Student: A histidine on one strand of my target, a hydrophobin from Basidiobolus meristosporus CBS 931.73, lies in the midst of the site a nanobody covers.

The target is: MRSFIAALSALLLATPLVQGGAITACINSNGVNCSERNCSVENCCNFQPDIKNNMASVRVNNRAGCHIFELSDCKGRAWAVEYTGKFVNLPAWLKNNNASLQCHGA

The starting nanobody is: EVKLVESGGGLVQPGGSLRLSCAASGSDLSLQSMGWYRQTPGKQRDLVADITRGGITFYGDSVKGRFTISRDNTKNTVYLQMNSLKPEDTAVYYCYGWVSDGKFYWGQGTQVTVSS

Predicted structure:
Amino acid sequence: MRSFIAALSALLLATPLVQGGAITACINSNGVNCSERNCSVENCCNFQPDIKNNMASVRVNNRAGCHIFELSDCKGRAWAVEYTGKFVNLPAWLKNNNASLQCHGA
Amino acid sequence: EVKLVESGGGLVQPGGSLRLSCAASGSDLSLQSMGWYRQTPGKQRDLVADITRGGITFYGDSVKGRFTISRDNTKNTVYLQMNSLKPEDTAVYYCYGWVSDGKFYWGQGTQVTVSS
Repeated sequence: MRSFIAALSALLLATPLVQGGAITACINSNGVNCSERNCSVENCCNFQPDIKNNMASVRVNNRAGCHIFELSDCKGRAWAVEYTGKFVNLPAWLKNNNASLQCHGA
Repeated sequence: EVKLVESGGGLVQPGGSLRLSCAASGSDLSLQSMGWYRQTPGKQRDLVADITRGGITFYGDSVKGRFTISRDNTKNTVYLQMNSLKPEDTAVYYCYGWVSDGKFYWGQGTQVTVSS
């Protein structure tokens, strides 16, 4: 019989699981090999080395709306990516050529 | 939904100025952010500037110091004052709005041409 953190999770699966930060960033296309990235609303956030120039698909989380940039410090060309609840592949010019992020908040 | 209509584009000499406007209308105008992308033919869009309902601004590096974004929340309108224009600023400028449901809405674009 599964104890539900049960009592607790009746309460709380809810809490504070900030699902995925601003985005779930994936090294491979189609939502494969992923990790979550936080970015405070309206700030420019540089990708850490594991994702920098190495992201091929993405899911925007928490009803955010984001801009993904080819260069650090929110420079270069950019792609607006909206919340859909699904992983989307980056356009070819941005795949593995991406270095920073700016998001509008949920 | 939200409809966005841009105006103010045109032909201007290098060093000149233009002011773009973008008016939002629709059934739910909870626009948290409004801004501008631009696109030259055959290229992808660059983020030019963004402004939140509370007035927090972001500028693309190539326009910082030359362009100023502002908004009038009572008119649901965003403005882009473009000074010291360069031939490199030639593009179609697209207004966008972001709403808290996570959707981006886009205008039809307005052409800005900087040429002598």

What surrounds that histidine?

Tutor: It is target H67, met by the binder's Y37, L47, Y96 and F104, numbering sequentially along each chain rather than by an antibody scheme. All structures and binding effects here come from computed models, with nothing measured.

Student: Does I56K, in the binder's CDR2, weaken or strengthen its grip?

Tutor: It is predicted to strengthen it. Isoleucine only grazes target E42, whereas lysine rests against it and hydrogen-bonds to its backbone and to N43. A positive, polar side chain plausibly suits this acidic loop. Although binder R45 loses a backbone bond to target A78, this becomes the working design.

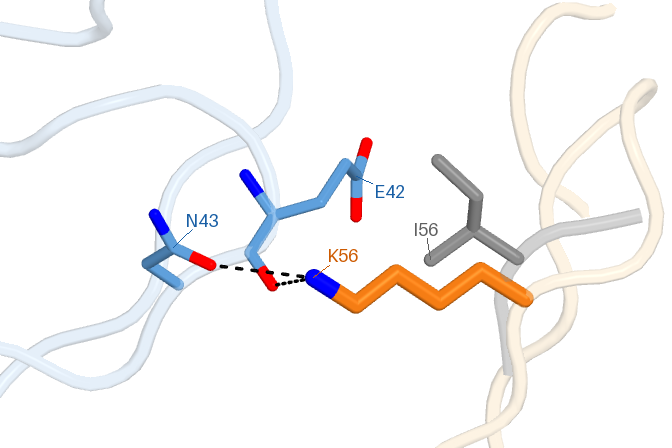
I56K beside target E42 and N43, with the old side chain gray, the new one orange and target residues blue. Dashes in these pictures mark polar contacts in a single prediction; the text follows the consensus of the predictions, so the two can differ.

Student: Is binding lost with G102W, in CDR3?

Tutor: Yes, predicted binding declines sharply. Glycine bonds backbone to backbone with target Y83, and with tryptophan no reliable placement emerges. The loop may lack room for a bulky ring.

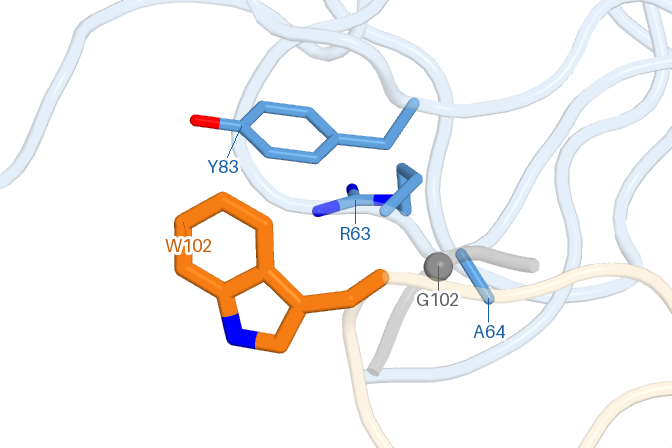
G102W with target R63, A64 and Y83.

Student: Does W98L, also in CDR3, raise, lower or preserve binding?

Tutor: It lowers predicted binding greatly. Tryptophan lies against target A64, G65, H104 and G105, while the leucine candidate has no dependable pose. A branched side chain probably covers these small residues and the histidine less well than a flat ring.

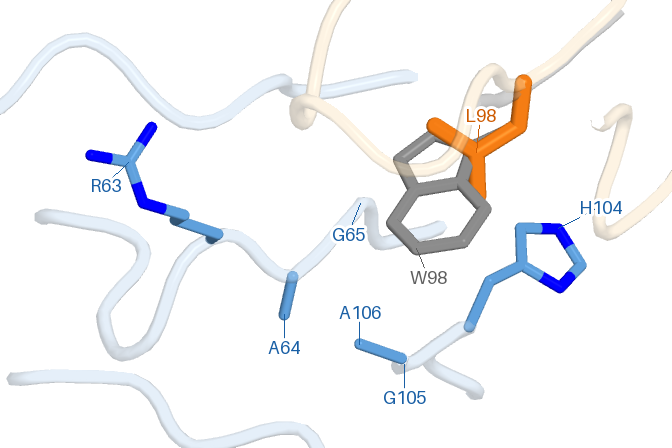
W98L laid onto the earlier design's pose, near target A64, G65, H104 and G105.

Student: Does T52N, in CDR2, give the target a stronger partner?

Tutor: Yes, a stronger one in the prediction. Threonine sits against target E42 and asparagine hardly reaches it, so the contacts don't explain the gain. N52 joins K56 in the working design.

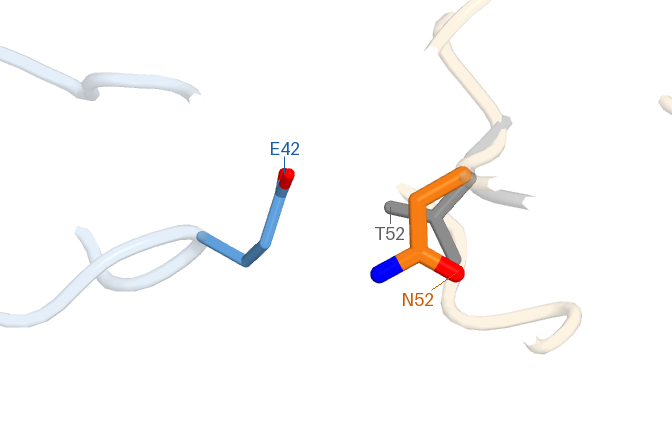
T52N next to target E42.

Student: Is D101S, in CDR3, predicted to strengthen or weaken binding?

Tutor: Neither; it stays about the same. Both side chains just brush target R63 and Y83, so the negative charge seems dispensable. Binder K103 loses its hydrogen bond to the Y83 backbone at no evident cost. The working design keeps D101.

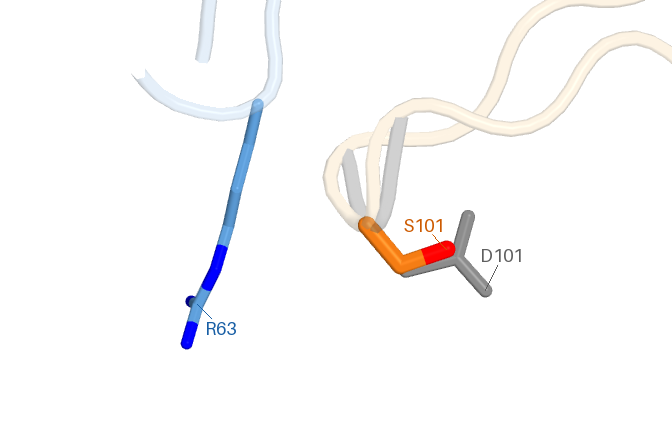
D101S near target R63.

Student: Could Y96W, at the base of CDR3, give a tighter hold?

Tutor: No, the modelled hold stays similar. Tryptophan keeps tyrosine's contact with target H67 and also reaches target H104, while binder D50 gains a hydrogen bond to target Q102. Either ring seems to serve, and Y96 stays.

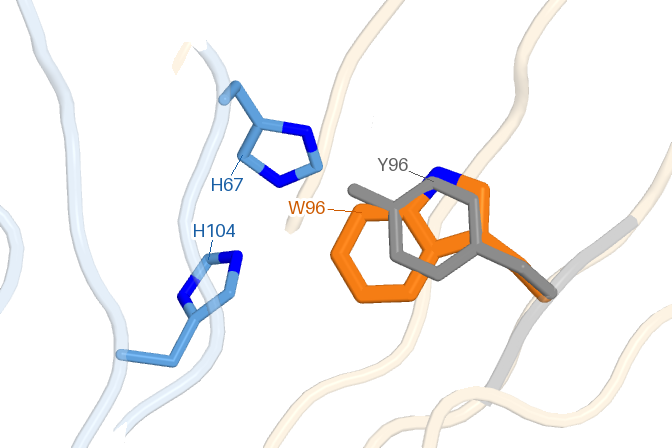
Y96W with target H67 and H104.

Student: What does F104Y, in the binder's CDR3, do to the grip?

Tutor: It is predicted to weaken it severely. Phenylalanine nestles among target G65, H67, A80, V81, E82 and H104, with its backbone bonded to E82. Tyrosine keeps all that and adds hydrogen bonds to target H104 and the C66 backbone. The contacts alone don't explain the drop, but fitting a hydroxyl here and stripping its water may cost more than those bonds repay.

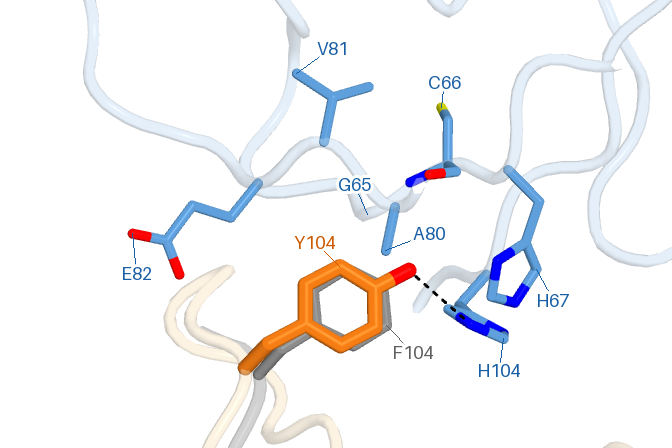
F104Y among target G65, C66, H67, A80, V81, E82 and H104.

Student: Does S100G, in CDR3, cost any binding?

Tutor: Yes, a great deal in the prediction. Serine and glycine both only skim target R63 and A106, so the contacts offer no reason. Glycine might make the loop too flexible.

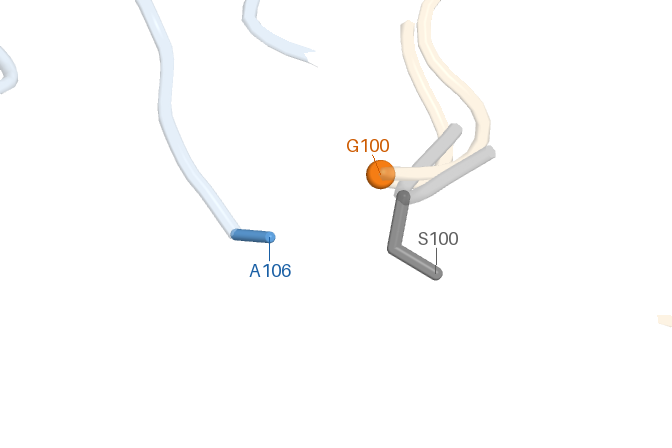
S100G near target A106.

Student: Is binding raised, lowered or preserved by F104I?

Tutor: Predicted binding is much lower. Isoleucine keeps the packing and backbone bond with target E82 but loses the rest of the ring's contacts. Binder W98 shifts and K103 lets go of target Y83, and new bonds to the target's A64 and A78 backbones don't compensate. Being hydrophobic appears insufficient here.

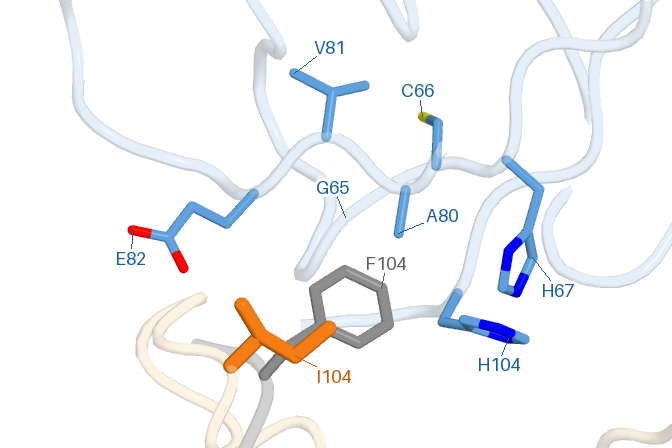
F104I with target G65, H67, A80, E82 and H104.

Student: Would D101P make a stronger partner than the working design?

Tutor: No, a far weaker one, as modelled. Proline presses on target R63, which aspartate only brushes, and binder K103 loses its bond to target Y83. The serine candidate loses that bond harmlessly, so proline's rigid backbone is the likelier cause.

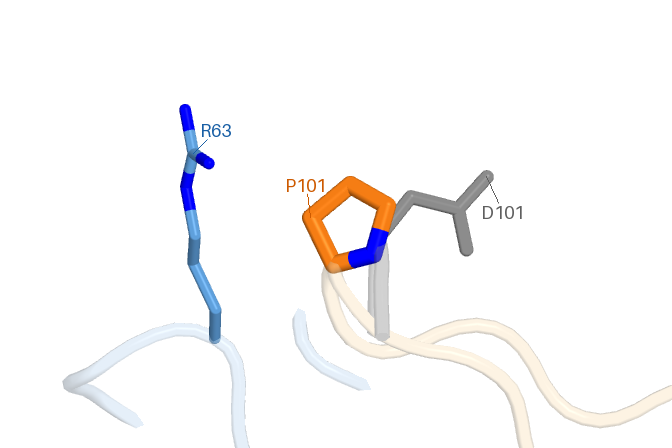
D101P beside target R63.

Student: Which way does predicted binding move with K103Y, in CDR3?

Tutor: Steeply down. Lysine hydrogen-bonds to the target's Y83 backbone, and the tyrosine candidate finds no convincing position. A flexible, positive side chain may suit the neighborhood of target E82 better than a ring.

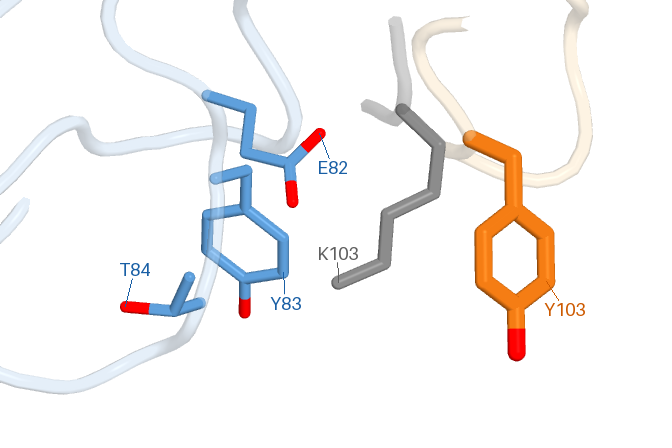
K103Y laid onto the earlier design's pose, near target E82, Y83 and T84.

Student: Could F104T tighten the hold?

Tutor: No, the expected hold is far looser, with no trustworthy pose to inspect. Small, polar threonine presumably cannot fill phenylalanine's place between target H67, A80 and H104.

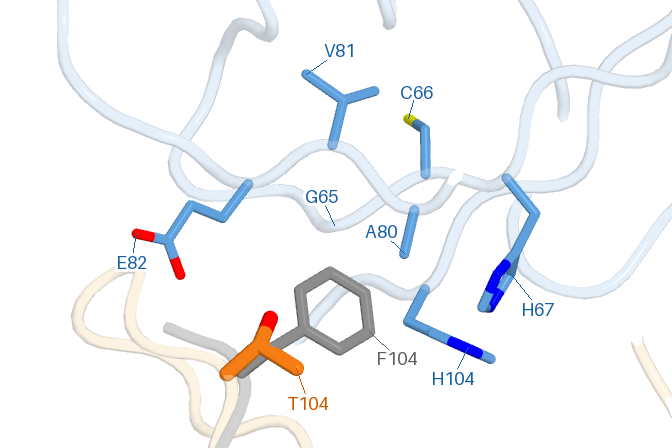
F104T laid onto the earlier design's pose, among target G65, H67, A80, E82 and H104.

Student: Does D50E, in CDR2, strengthen the grip or weaken it?

Tutor: It weakens the predicted grip considerably. Aspartate hydrogen-bonds to target H104, close to the like charge of E42. Glutamate keeps both features and adds a bond to target H67, but binder K56 stops packing on E42, and binder F104 on target H104. The longer side chain seems to disturb its neighbors.

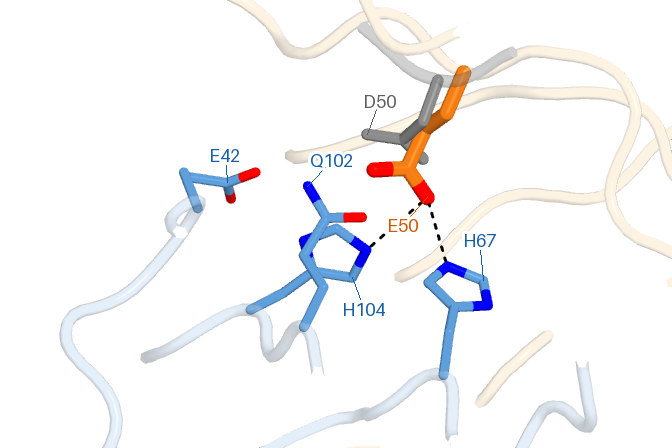
D50E with target E42, H67, Q102 and H104.

Student: Is any binding lost with F104L?

Tutor: Yes, the predicted loss is large. Leucine touches only target A80 and E82, giving up the histidines and the backbone bond. Binder K56, W98 and K103 also lose contacts, despite gains at Q32, D46 and D50. Taken with the other edits here, this suggests a space that fits a plain phenyl ring.

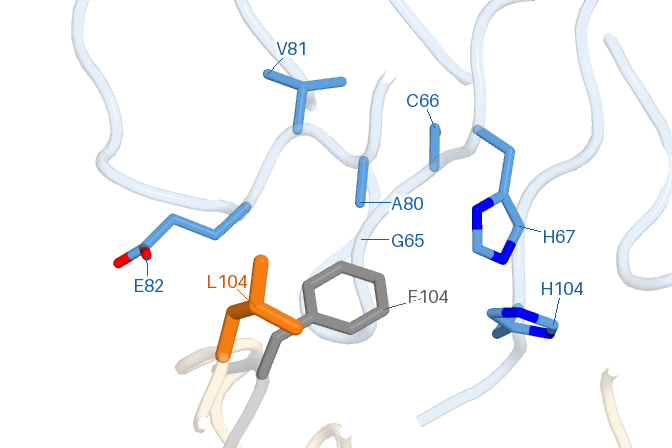
F104L among target G65, H67, A80, V81, E82 and H104.

Student: Does K56W raise binding, lower it or preserve it?

Tutor: It lowers computed binding sharply. Tryptophan rests on target Q102, abandoning lysine's contacts with E42 and N43, and binder K103 loses its bond to target Y83. As with the original isoleucine, an uncharged, hydrophobic residue seems a poorer match for that loop.

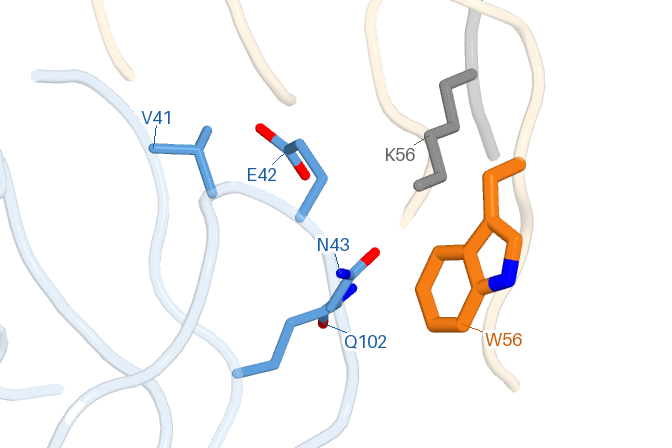
K56W with target V41, E42, N43 and Q102.

Student: Does the target get a stronger partner from G102A?

Tutor: No, a much weaker one is predicted, and it cannot be placed with any certainty. Since even a methyl group is poorly tolerated, the backbone bond to target Y83 may depend on a close approach or a bend that only glycine allows.

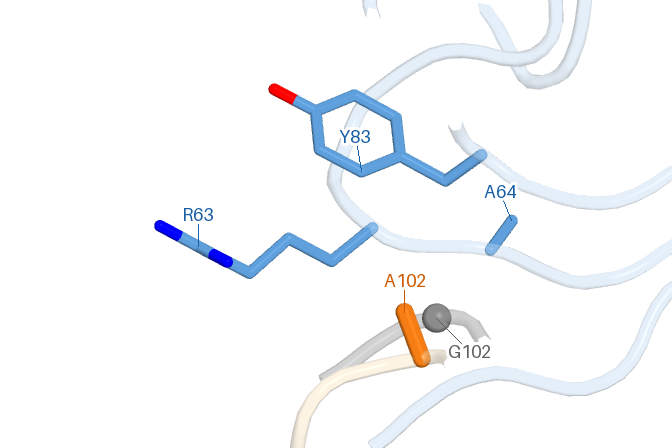
G102A laid onto the earlier design's pose, near target R63, A64 and Y83.

Student: Is K103F expected to strengthen or weaken binding?

Tutor: To weaken it greatly. Phenylalanine cannot offer lysine's side-chain hydrogen bonding or charge, and its pose is unresolved. It fares like tyrosine, which suggests that the hydroxyl is not the trouble in that candidate.

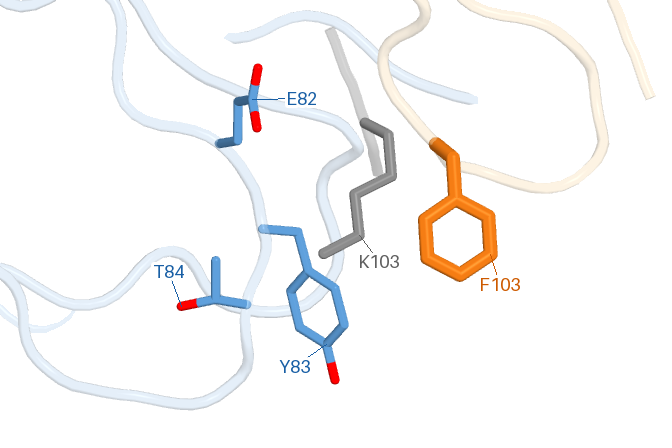
K103F near target E82, Y83 and T84.

Student: Could W98F give the binder a tighter hold?

Tutor: Yes, a tighter predicted hold. Phenylalanine keeps tryptophan's contacts with target A64, G65 and H104, though not G105. Binder Q32 now meets target A106, and binder K103 settles against target E82. The smaller ring may let its neighbors sit closer while keeping the flat face that leucine lacks. F98 enters the working design.

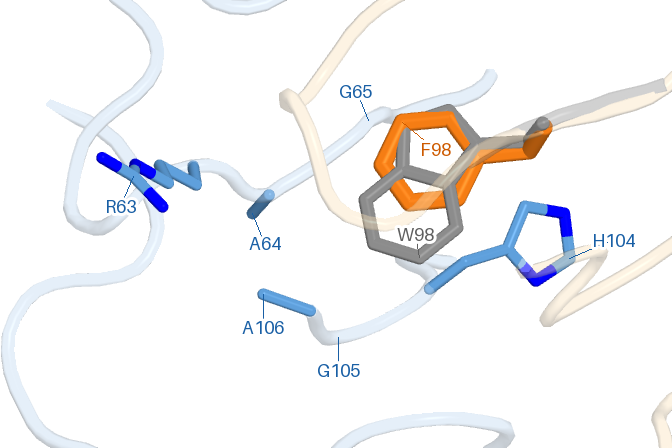
W98F with target A64, G65, H104, G105 and A106.

Student: Which design comes out best overall?

Tutor: The one carrying I56K, T52N and W98F. Its predicted binding is far better than the starting design's, and its interface is modelled with confidence.

Its sequence is: EVKLVESGGGLVQPGGSLRLSCAASGSDLSLQSMGWYRQTPGKQRDLVADINRGGKTFYGDSVKGRFTISRDNTKNTVYLQMNSLKPEDTAVYYCYGFVSDGKFYWGQGTQVTVSS

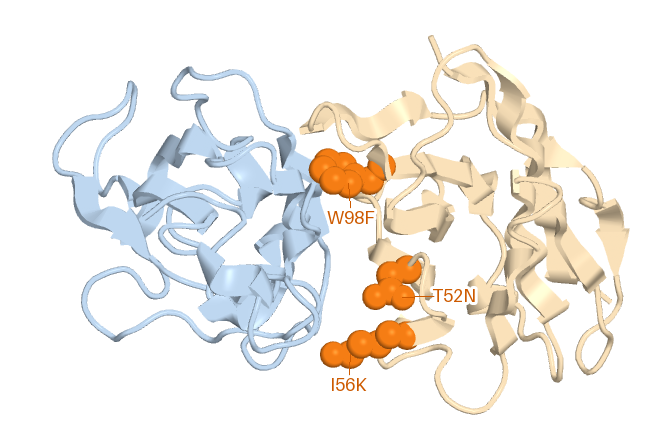
The final complex, with the target pale blue, the binder pale orange and the side chains changed by I56K, T52N and W98F as orange spheres.

Student: So what does this target want from a binder?

Tutor: The predictions favor aromatic rings across the strands around target G65, H67 and H104. That means phenylalanine at binder position 104, phenylalanine over tryptophan at 98, and tyrosine or tryptophan at 96. Binder Y37, L47, F58 and W106 extend that surface, though no edit tests them.

Beside the target's E42 and N43 loop, they favor lysine at binder position 56, asparagine at 52 and the shorter acid, aspartate, at 50. Along target E82 and Y83, they favor glycine at binder 102 and lysine at 103, preceded by serine at 100 and aspartate or serine at 101.

They argue against non-aromatic residues at binder 98 or 104, a hydroxyl on the ring at 104, aromatics at 56 or 103, any side chain at 102, and glycine at 100 or proline at 101. Extra hydrogen bonds are no guarantee either, since F104Y and D50E both add them and both are predicted to bind far worse.